Substitutions in a nanobody against a Bacteroidota RNA-binding protein

The target is an RNA-binding protein from Bacteroidota, or possibly one domain of it: MKPQTTKLPPRVVIFPKDVENITGRRGRTARKLLQKIRDALGKSKNDFITVKEFCLFTGIDEELVKDFLHL

The starting nanobody, numbered sequentially rather than by an antibody scheme, is: QWQLVESGGGLVQAGGSLRLSCTASGFTVSKYLMGWYRQTAGNEREWVAFIFGNSEILYADSVKGRFTISRDNAKNTVYLQMNSLKPEDTAVYYCAAFESNFTLRFHWGQGTPVTVSS

The predicted pose of the binder on its target:
């Protein structure tokens, strides 16, 4: 085990930058996609979207998405 | 054209059961995100249950353990089995479908009213 850092766990939430990296879409489109998922789930505009929620709604394989969430 | 037709709503006493049906035309239900929403007077529609193209299912906390979403691909139909109904479940229930994974545009049915009497 390393003295200060170990294997970083994958993030559990998706931010607009993650959507840009995963899909190649620009920031406005990325934010709109996440907002549509919030709207479908009745979340407020400041609520987080989890990796699972993003993958379920977009149909993107969760294992592929996790590759973009390592630090 | 994508069309969704709900049926099975009605009046039922608390503790009873109803089964809602949503028959789709113009697309194949197994390929798309399907779901149920409900709306009470003066409020926004709230999601109840989703069944995704990969067959995973999500339920709203308020219905978990009482409602079951399912689909019958041969009939191109999605169901909502509602058990242990409460007066708070009184609403108009809408079937919904997404056109595309990235647009997330909803298509809605006309709604089927459910009234749960105490």
């Amino acid at each position: 085990m390393k003295p200060q850092t170990t294997k970083l766990p994958p993030r559990v939430v998706i931010f607009p930058k993650d959507v840009e990296n995963i899909t190649g879409r620009r920031g406005r489109t990325a934010r709109k996609l996440l907002q549509k998922i919030r709207d479908a789930l009745g979340k407020s505009k400041n609520d987080f979207i989890t990796v699972k929620e993003f993958c379920l709604f977009t149909g993107i394989d969760e294992e592929l998405v996790k590759d973009f969430l390592h630090l | 054209q994508w069309q969704l037709v709900e049926s099975g709503g009605g009046l039922v006493q608390a503790g009873g059961s109803l089964r809602l049906s949503c028959t789709a035309s113009g697309f194949t239900v197994s390929k798309y995100l399907m779901g149920w929403y409900r709306q009470t007077a003066g409020n926004e529609r709230e999601w109840v249950a989703f069944i995704f193209g990969n067959s995973e299912i999500l339920y709203a906390d308020s219905v978990k353990g009482r409602f079951t979403i399912s689909r019958d691909n041969a009939k191109n139909t999605v169901y909502l089995q509602m058990n242990s109904l409460k007066p708070e479940d009184t609403a108009v229930y809408y079937c919904a479908a997404f056109e595309s994974n990235f647009t997330l545009r909803f298509h809605w049915g006309q709604g089927t009213p459910v009234t749960v009497s105490s």

All structures and effects on binding are a prediction model's estimates, presumably reasonable but not measured.

The first design makes the substitution Asn54→Met in the nanobody's CDR2, and computed binding goes down. Asn54 only grazes target Leu56, and with methionine the nanobody has no reliable placement on the target. So faint a contact does not explain the loss. The starting sequence remains the working design.

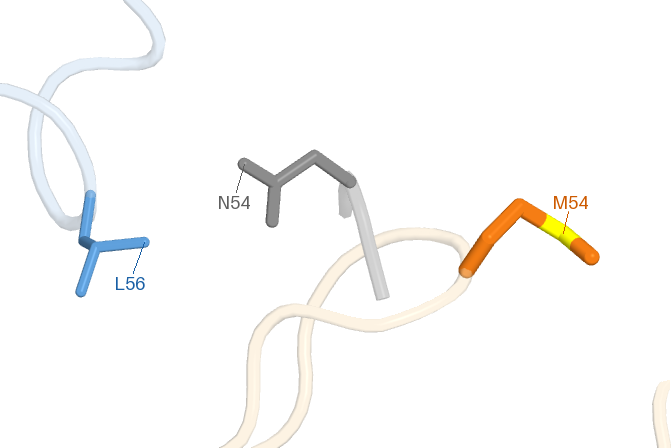
Asn54→Met, overlaid on the earlier pose near target Leu56, with the old side chain gray, the new one orange and the target blue. Each close-up shows one of several predicted models, with close polar atoms joined by dashes; the discussion ignores those that don't recur across predictions.

Phe52→Leu, also in CDR2, is predicted to be severely damaging. Phe52 rests against Leu56 and Phe57 on a target helix, whereas the leucine variant finds no convincing binding mode. Leucine is still hydrophobic, which suggests that the size or flat shape of the ring matters here.

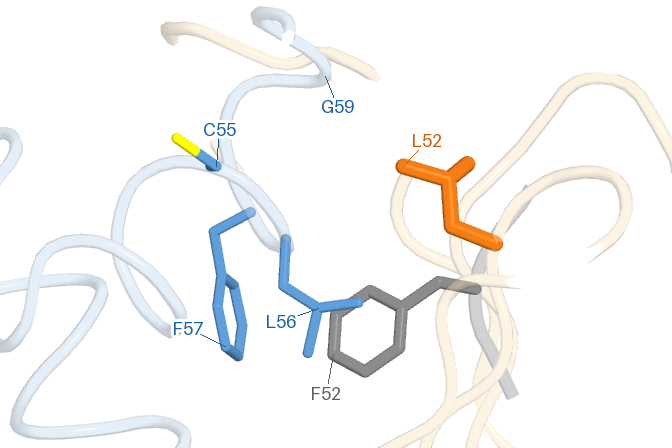
Phe52→Leu with target Cys55, Leu56, Phe57 and Gly59.

In CDR3, Phe102→Asp underperforms in silico. The phenylalanine lies against target Ile60, and with aspartate the modelled complex becomes uncertain. A short, charged side chain is probably a poor replacement in this nonpolar contact.

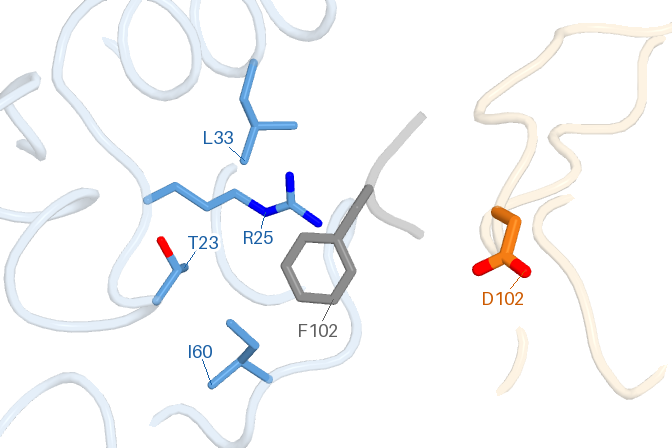
Phe102→Asp, overlaid on the earlier pose, with target Thr23, Arg25, Leu33 and Ile60.

Computed binding goes up with Leu33→Ala in the nanobody's CDR1. Alanine contacts target Phe57, as leucine did, while in CDR3 Phe102 loses its packing against target Ile60 and Leu104 loses target Ile37. These losses do not explain a gain, although the smaller residue may leave Phe57 more room to settle against the nanobody. Ala33 enters the working design.

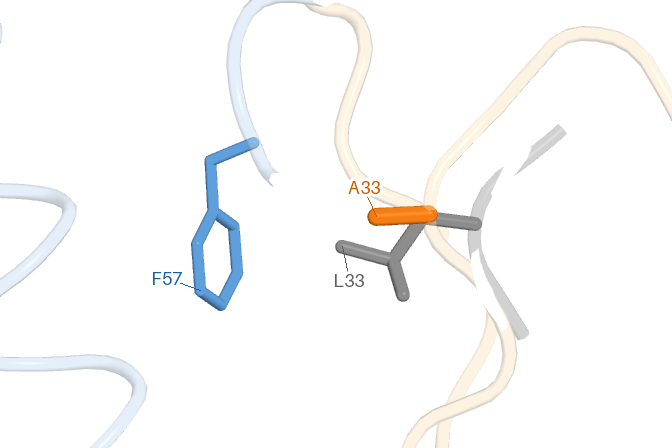
Nanobody Leu33→Ala beside target Phe57.

On this background, the CDR3 substitution Asn101→Leu is computed to be strongly unfavorable. Asn101 only brushes target Arg25, while leucine lies against target Leu33 and Thr58. The added packing gives no evident reason for the drop, and shows that more contact need not make a better design.

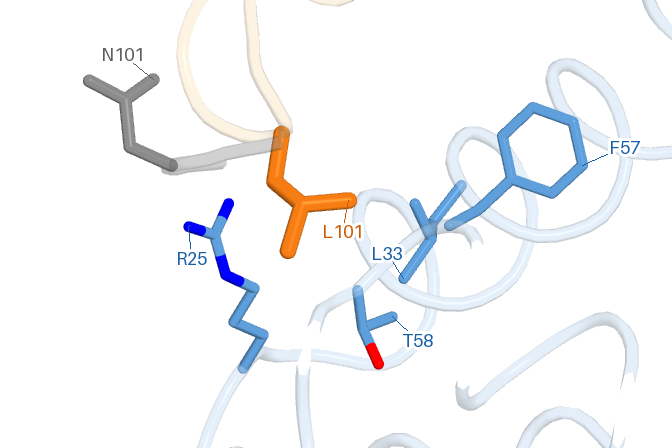
Asn101→Leu with target Arg25, Leu33, Phe57 and Thr58.

Leu104→Phe, further along CDR3, leaves computed binding about the same. Leucine contacts target Lys32 and Leu33; phenylalanine keeps Leu33 and exchanges Lys32 for Thr29, a helical turn away. This surface seems to accept either hydrophobic side chain, and the working design keeps Leu104.

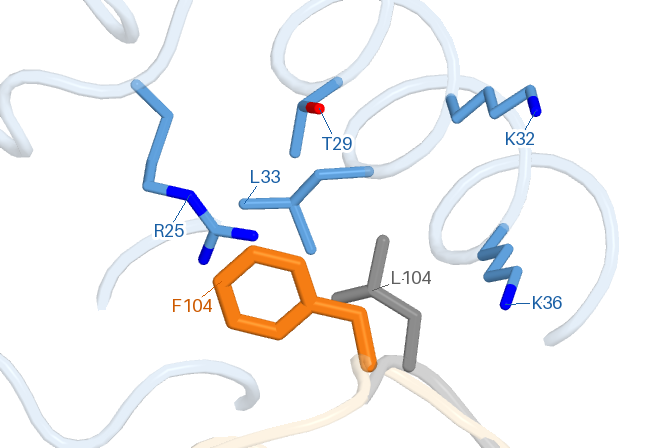
Leu104→Phe with target Arg25, Thr29, Lys32, Leu33 and Lys36.

With Phe52→Ile, computed binding goes down sharply. The ring's contacts with target Leu56 and Phe57 give way to a complex with no dependable arrangement. Like leucine, isoleucine is branched and aliphatic, and it apparently cannot reproduce the fit of an aromatic face.

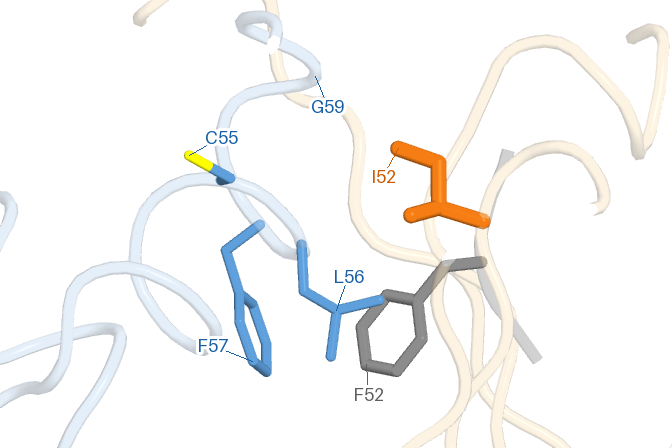
Phe52→Ile with target Cys55, Leu56, Phe57 and Gly59.

The design carrying Phe50→Ile in CDR2 underperforms in silico. Phe50 spans target Ala40, Leu41 and Phe57, but isoleucine reaches only Phe57. Framework residue Trp47 also loses its hydrogen bond to the backbone of target Leu41. The larger ring likely bridges the two target helices and helps keep that bond aligned.

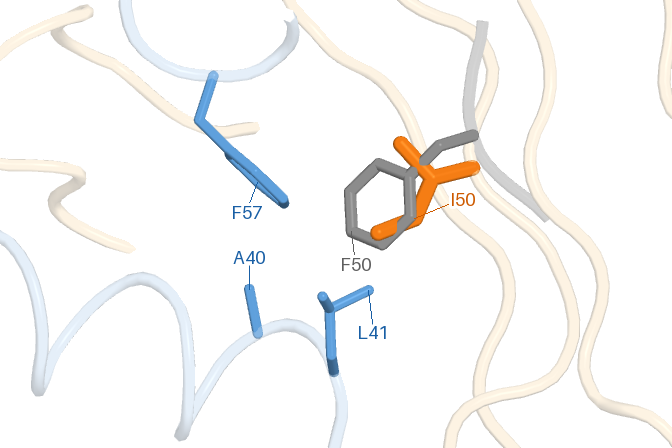
Phe50→Ile with target Ala40, Leu41 and Phe57.

Ser100→Ile in CDR3 is predicted to be advantageous. Serine makes only glancing contact with target Phe57 and Thr58, whereas isoleucine packs against target Leu33. A larger nonpolar side chain plausibly covers hydrophobic surface that the small, polar serine leaves unused. Ile100 is carried forward with Ala33.

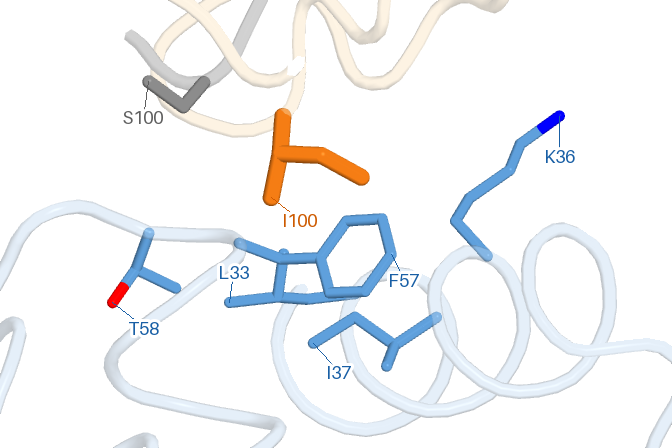
Ser100→Ile with target Leu33, Lys36, Ile37, Phe57 and Thr58.

Asn101→Leu, now made beside Ile100, outperforms the working design in silico. Asparagine just skims target Arg25 and Thr58. Leucine settles against target Thr58 and Ile60, and its backbone forms a hydrogen bond with Arg25. The earlier, strongly unfavorable design with this substitution differs only at position 100, so Ile100 may hold the loop where leucine can be useful. Leu101 joins the working design.

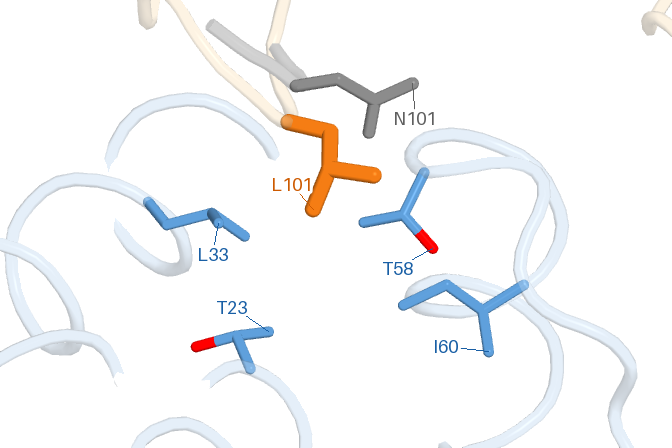
Asn101→Leu with target Thr23, Leu33, Thr58 and Ile60.

Near the base of CDR3, Phe98→Ile is computed to be highly unfavorable. Phe98 sits against target Ala40 and Phe57, while isoleucine scarcely reaches Phe57. The nanobody shifts: its Ala33 and Ile100 lose target Phe57 and Leu33, respectively, and the Trp47 hydrogen bond breaks. New contacts from nanobody Phe50, Leu58 and Phe102 to target Ala40, Leu56 and Thr23 do not compensate, suggesting that Phe98 sets the orientation of the whole interface.

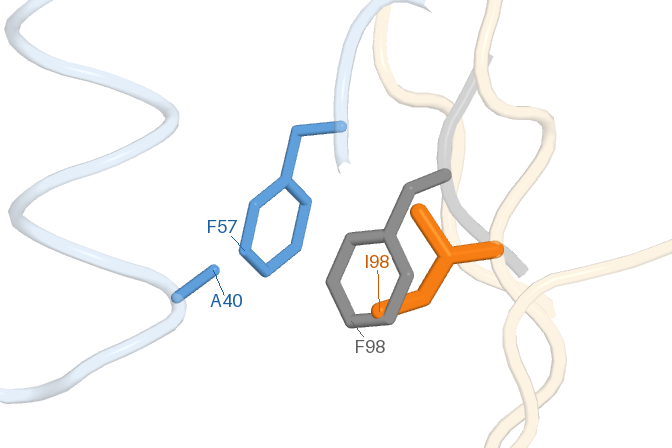
Phe98→Ile with target Ala40 and Phe57.

Asn54→Leu is predicted to be damaging. Asparagine lightly touches target Leu56, and leucine makes no consistent contact with the target. The contacts say little about why, but since methionine also fares worse, asparagine may suit the shape or solvent exposure of this CDR2 position.

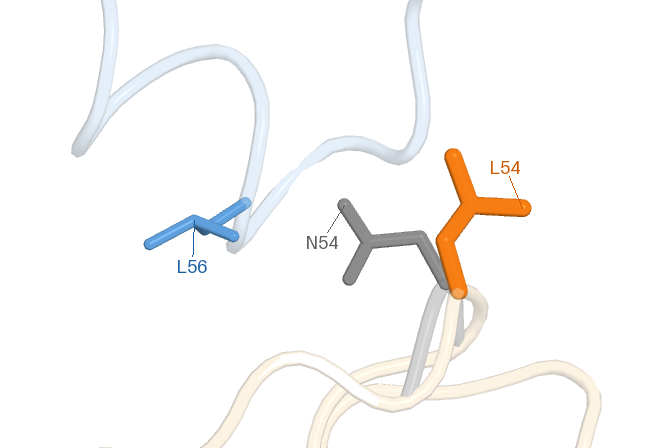
Asn54→Leu, overlaid on the earlier pose, near target Leu56.

Computed binding goes down steeply with Phe98→Trp. Tryptophan retains contact with target Ala40 and Phe57, but nanobody Leu101 loses target Ile60 and nanobody Phe106 loses Ala40. Meanwhile, nanobody Phe50 and Leu58 pick up target Ala40 and Leu56. Aromatic character alone is evidently insufficient, and the bulkier ring may displace the surrounding CDR3 packing.

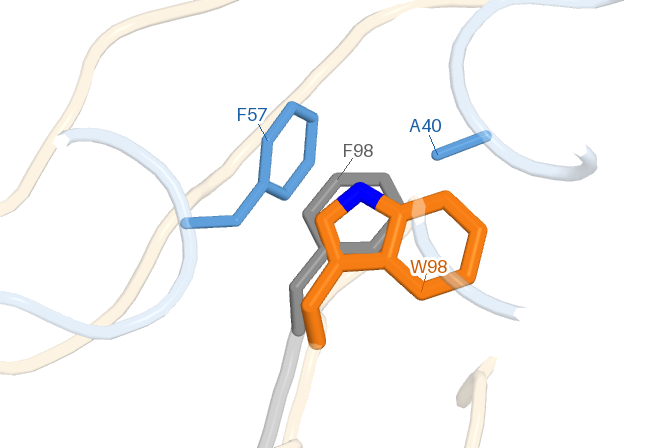
Phe98→Trp with target Ala40 and Phe57.

The Phe52→Tyr design underperforms in silico. Both rings lie against target Leu56 and Phe57, so the contacts do not account for the difference. One possibility is that the added hydroxyl is costly to accommodate in a nonpolar setting.

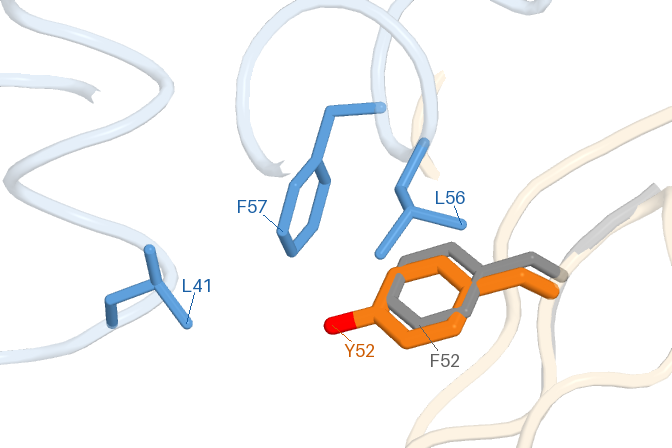
Phe52→Tyr with target Leu41, Leu56 and Phe57.

Phe52→Ala is computed to be unfavorable. Alanine keeps contact with target Leu56 but not Phe57, and nanobody Glu56 loses both its salt bridge to target Lys52 and its packing against Leu56. The ring thus appears to support neighboring CDR2 contacts too. The penalty is smaller than for leucine or isoleucine, though those were made in earlier working designs.

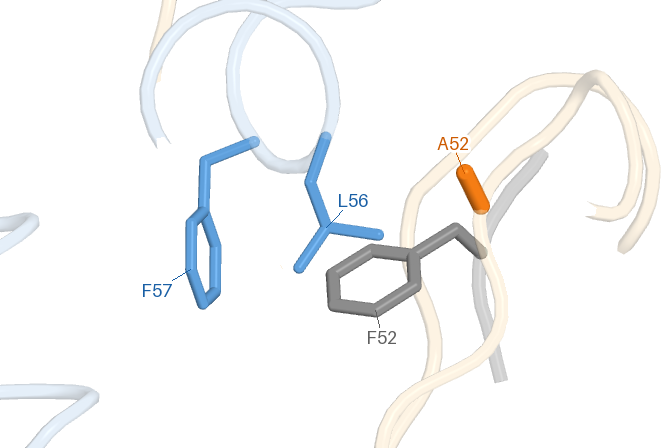
Phe52→Ala with target Leu56 and Phe57.

Toward the end of CDR3, Phe106→Met is predicted to be tolerated, with no clear gain. Phenylalanine covers target Lys36, Asp39 and Ala40, and methionine only Ala40, while nanobody Ile100 trades target Leu33 for Ile37. A hydrophobic contact with Ala40 may be enough here. The working design retains Phe106.

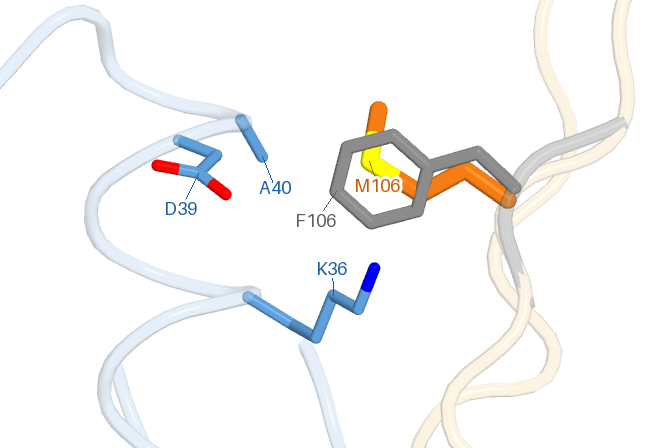
Phe106→Met with target Lys36, Asp39 and Ala40.

Phe102→Asp, repeated in the current working design, leaves computed binding essentially unchanged. Either side chain merely grazes target Arg25. Phe102 no longer lies against target Ile60 as it did at the start, which probably explains why its removal now carries no clear cost. The substitution is not adopted.

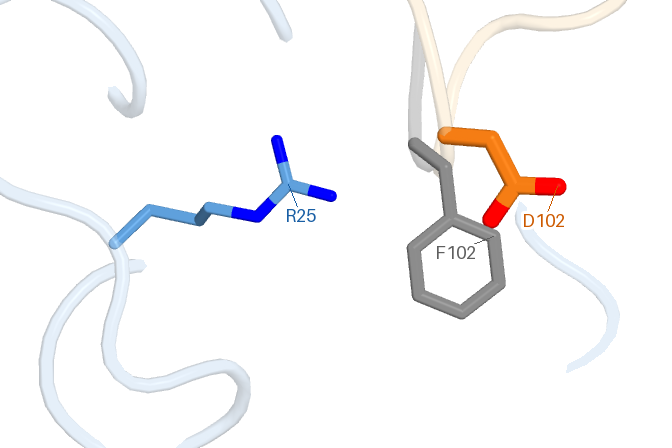
Phe102→Asp near target Arg25.

The design with Phe98→Arg underperforms by a wide margin in silico. Arginine keeps target Phe57 but loses Ala40, and the nanobody moves. As with isoleucine here, nanobody Ala33 and Ile100 lose packing and Trp47 loses its hydrogen bond, while Phe50, Leu58 and Phe102 gain contacts, this time with target Ala40, Leu56 and Leu33. A flexible, charged side chain seems ill suited to this hydrophobic site.

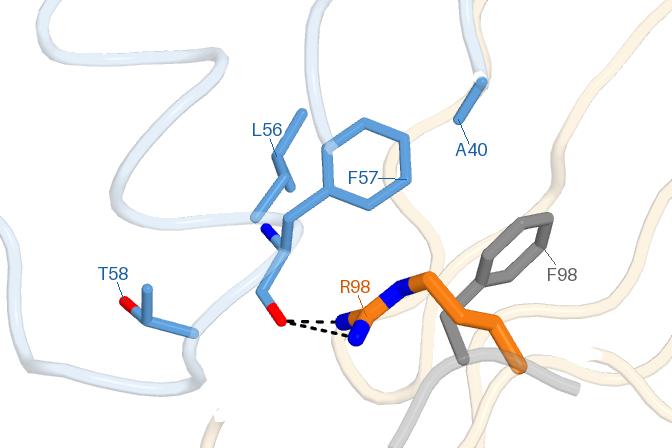
Phe98→Arg with target Ala40, Leu56, Phe57 and Thr58.

Ile100→Leu is computed to be roughly neutral. Isoleucine contacts target Leu33, Lys36 and Phe57, and leucine keeps the latter two. Nonpolar bulk appears to matter more than exact branching at this position. Ile100 stays.

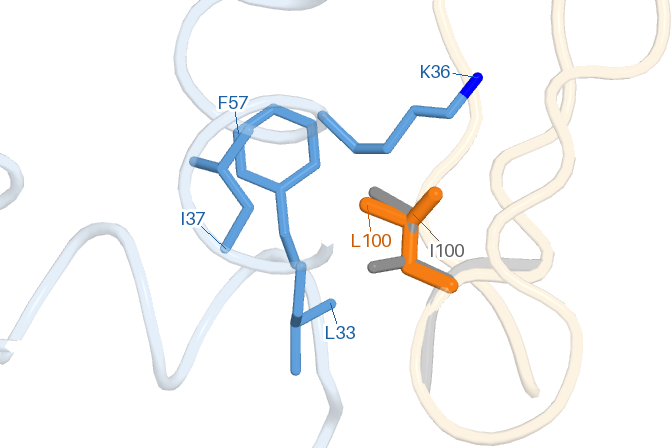
Ile100→Leu with target Leu33, Lys36, Ile37 and Phe57.

The best design overall carries Leu33→Ala/Ser100→Ile/Asn101→Leu. It far outperforms the starting nanobody in silico, and its interface is predicted with confidence. Its sequence is: QWQLVESGGGLVQAGGSLRLSCTASGFTVSKYAMGWYRQTAGNEREWVAFIFGNSEILYADSVKGRFTISRDNAKNTVYLQMNSLKPEDTAVYYCAAFEILFTLRFHWGQGTPVTVSS

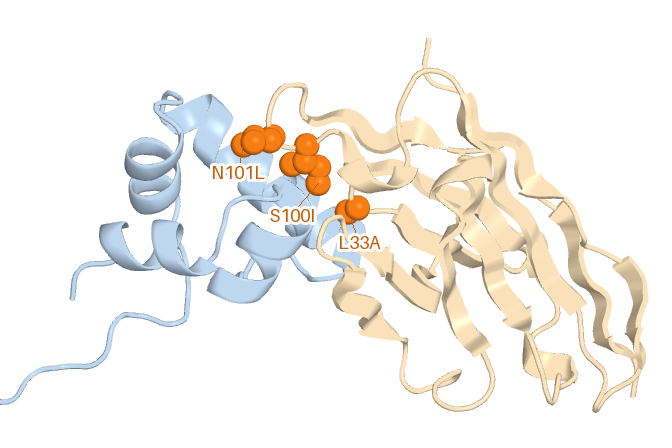
The final complex, with the target pale blue, the nanobody pale orange and the Ala33, Ile100 and Leu101 side chains as orange spheres.

The predictions favor a binder that fits nonpolar side chains closely around target Phe57 and the nearby Ala40, Leu41 and Leu56. Nanobody positions 50, 52 and 98 carry this core, and phenylalanine beats every alternative tried at each, while a small alanine is preferred to leucine at nanobody position 33. Polar contacts border the core: framework Tyr37 and Trp47 hydrogen-bond to the backbone of target Ala40 and Leu41, and nanobody Glu56 pairs with target Lys52, although none of these three was substituted.

In CDR3, the predictions favor isoleucine or leucine at 100 and, alongside Ile100, leucine at 101 to reach target Thr58 and Ile60. Positions 104 and 106 each accept a second hydrophobic residue, and 102 tolerates aspartate in the final design, where it makes little contact. The changes to avoid are aliphatic replacements for the core phenylalanines, tyrosine at 52, tryptophan or arginine at 98, methionine or leucine at 54, and leucine at 101 while position 100 is still serine.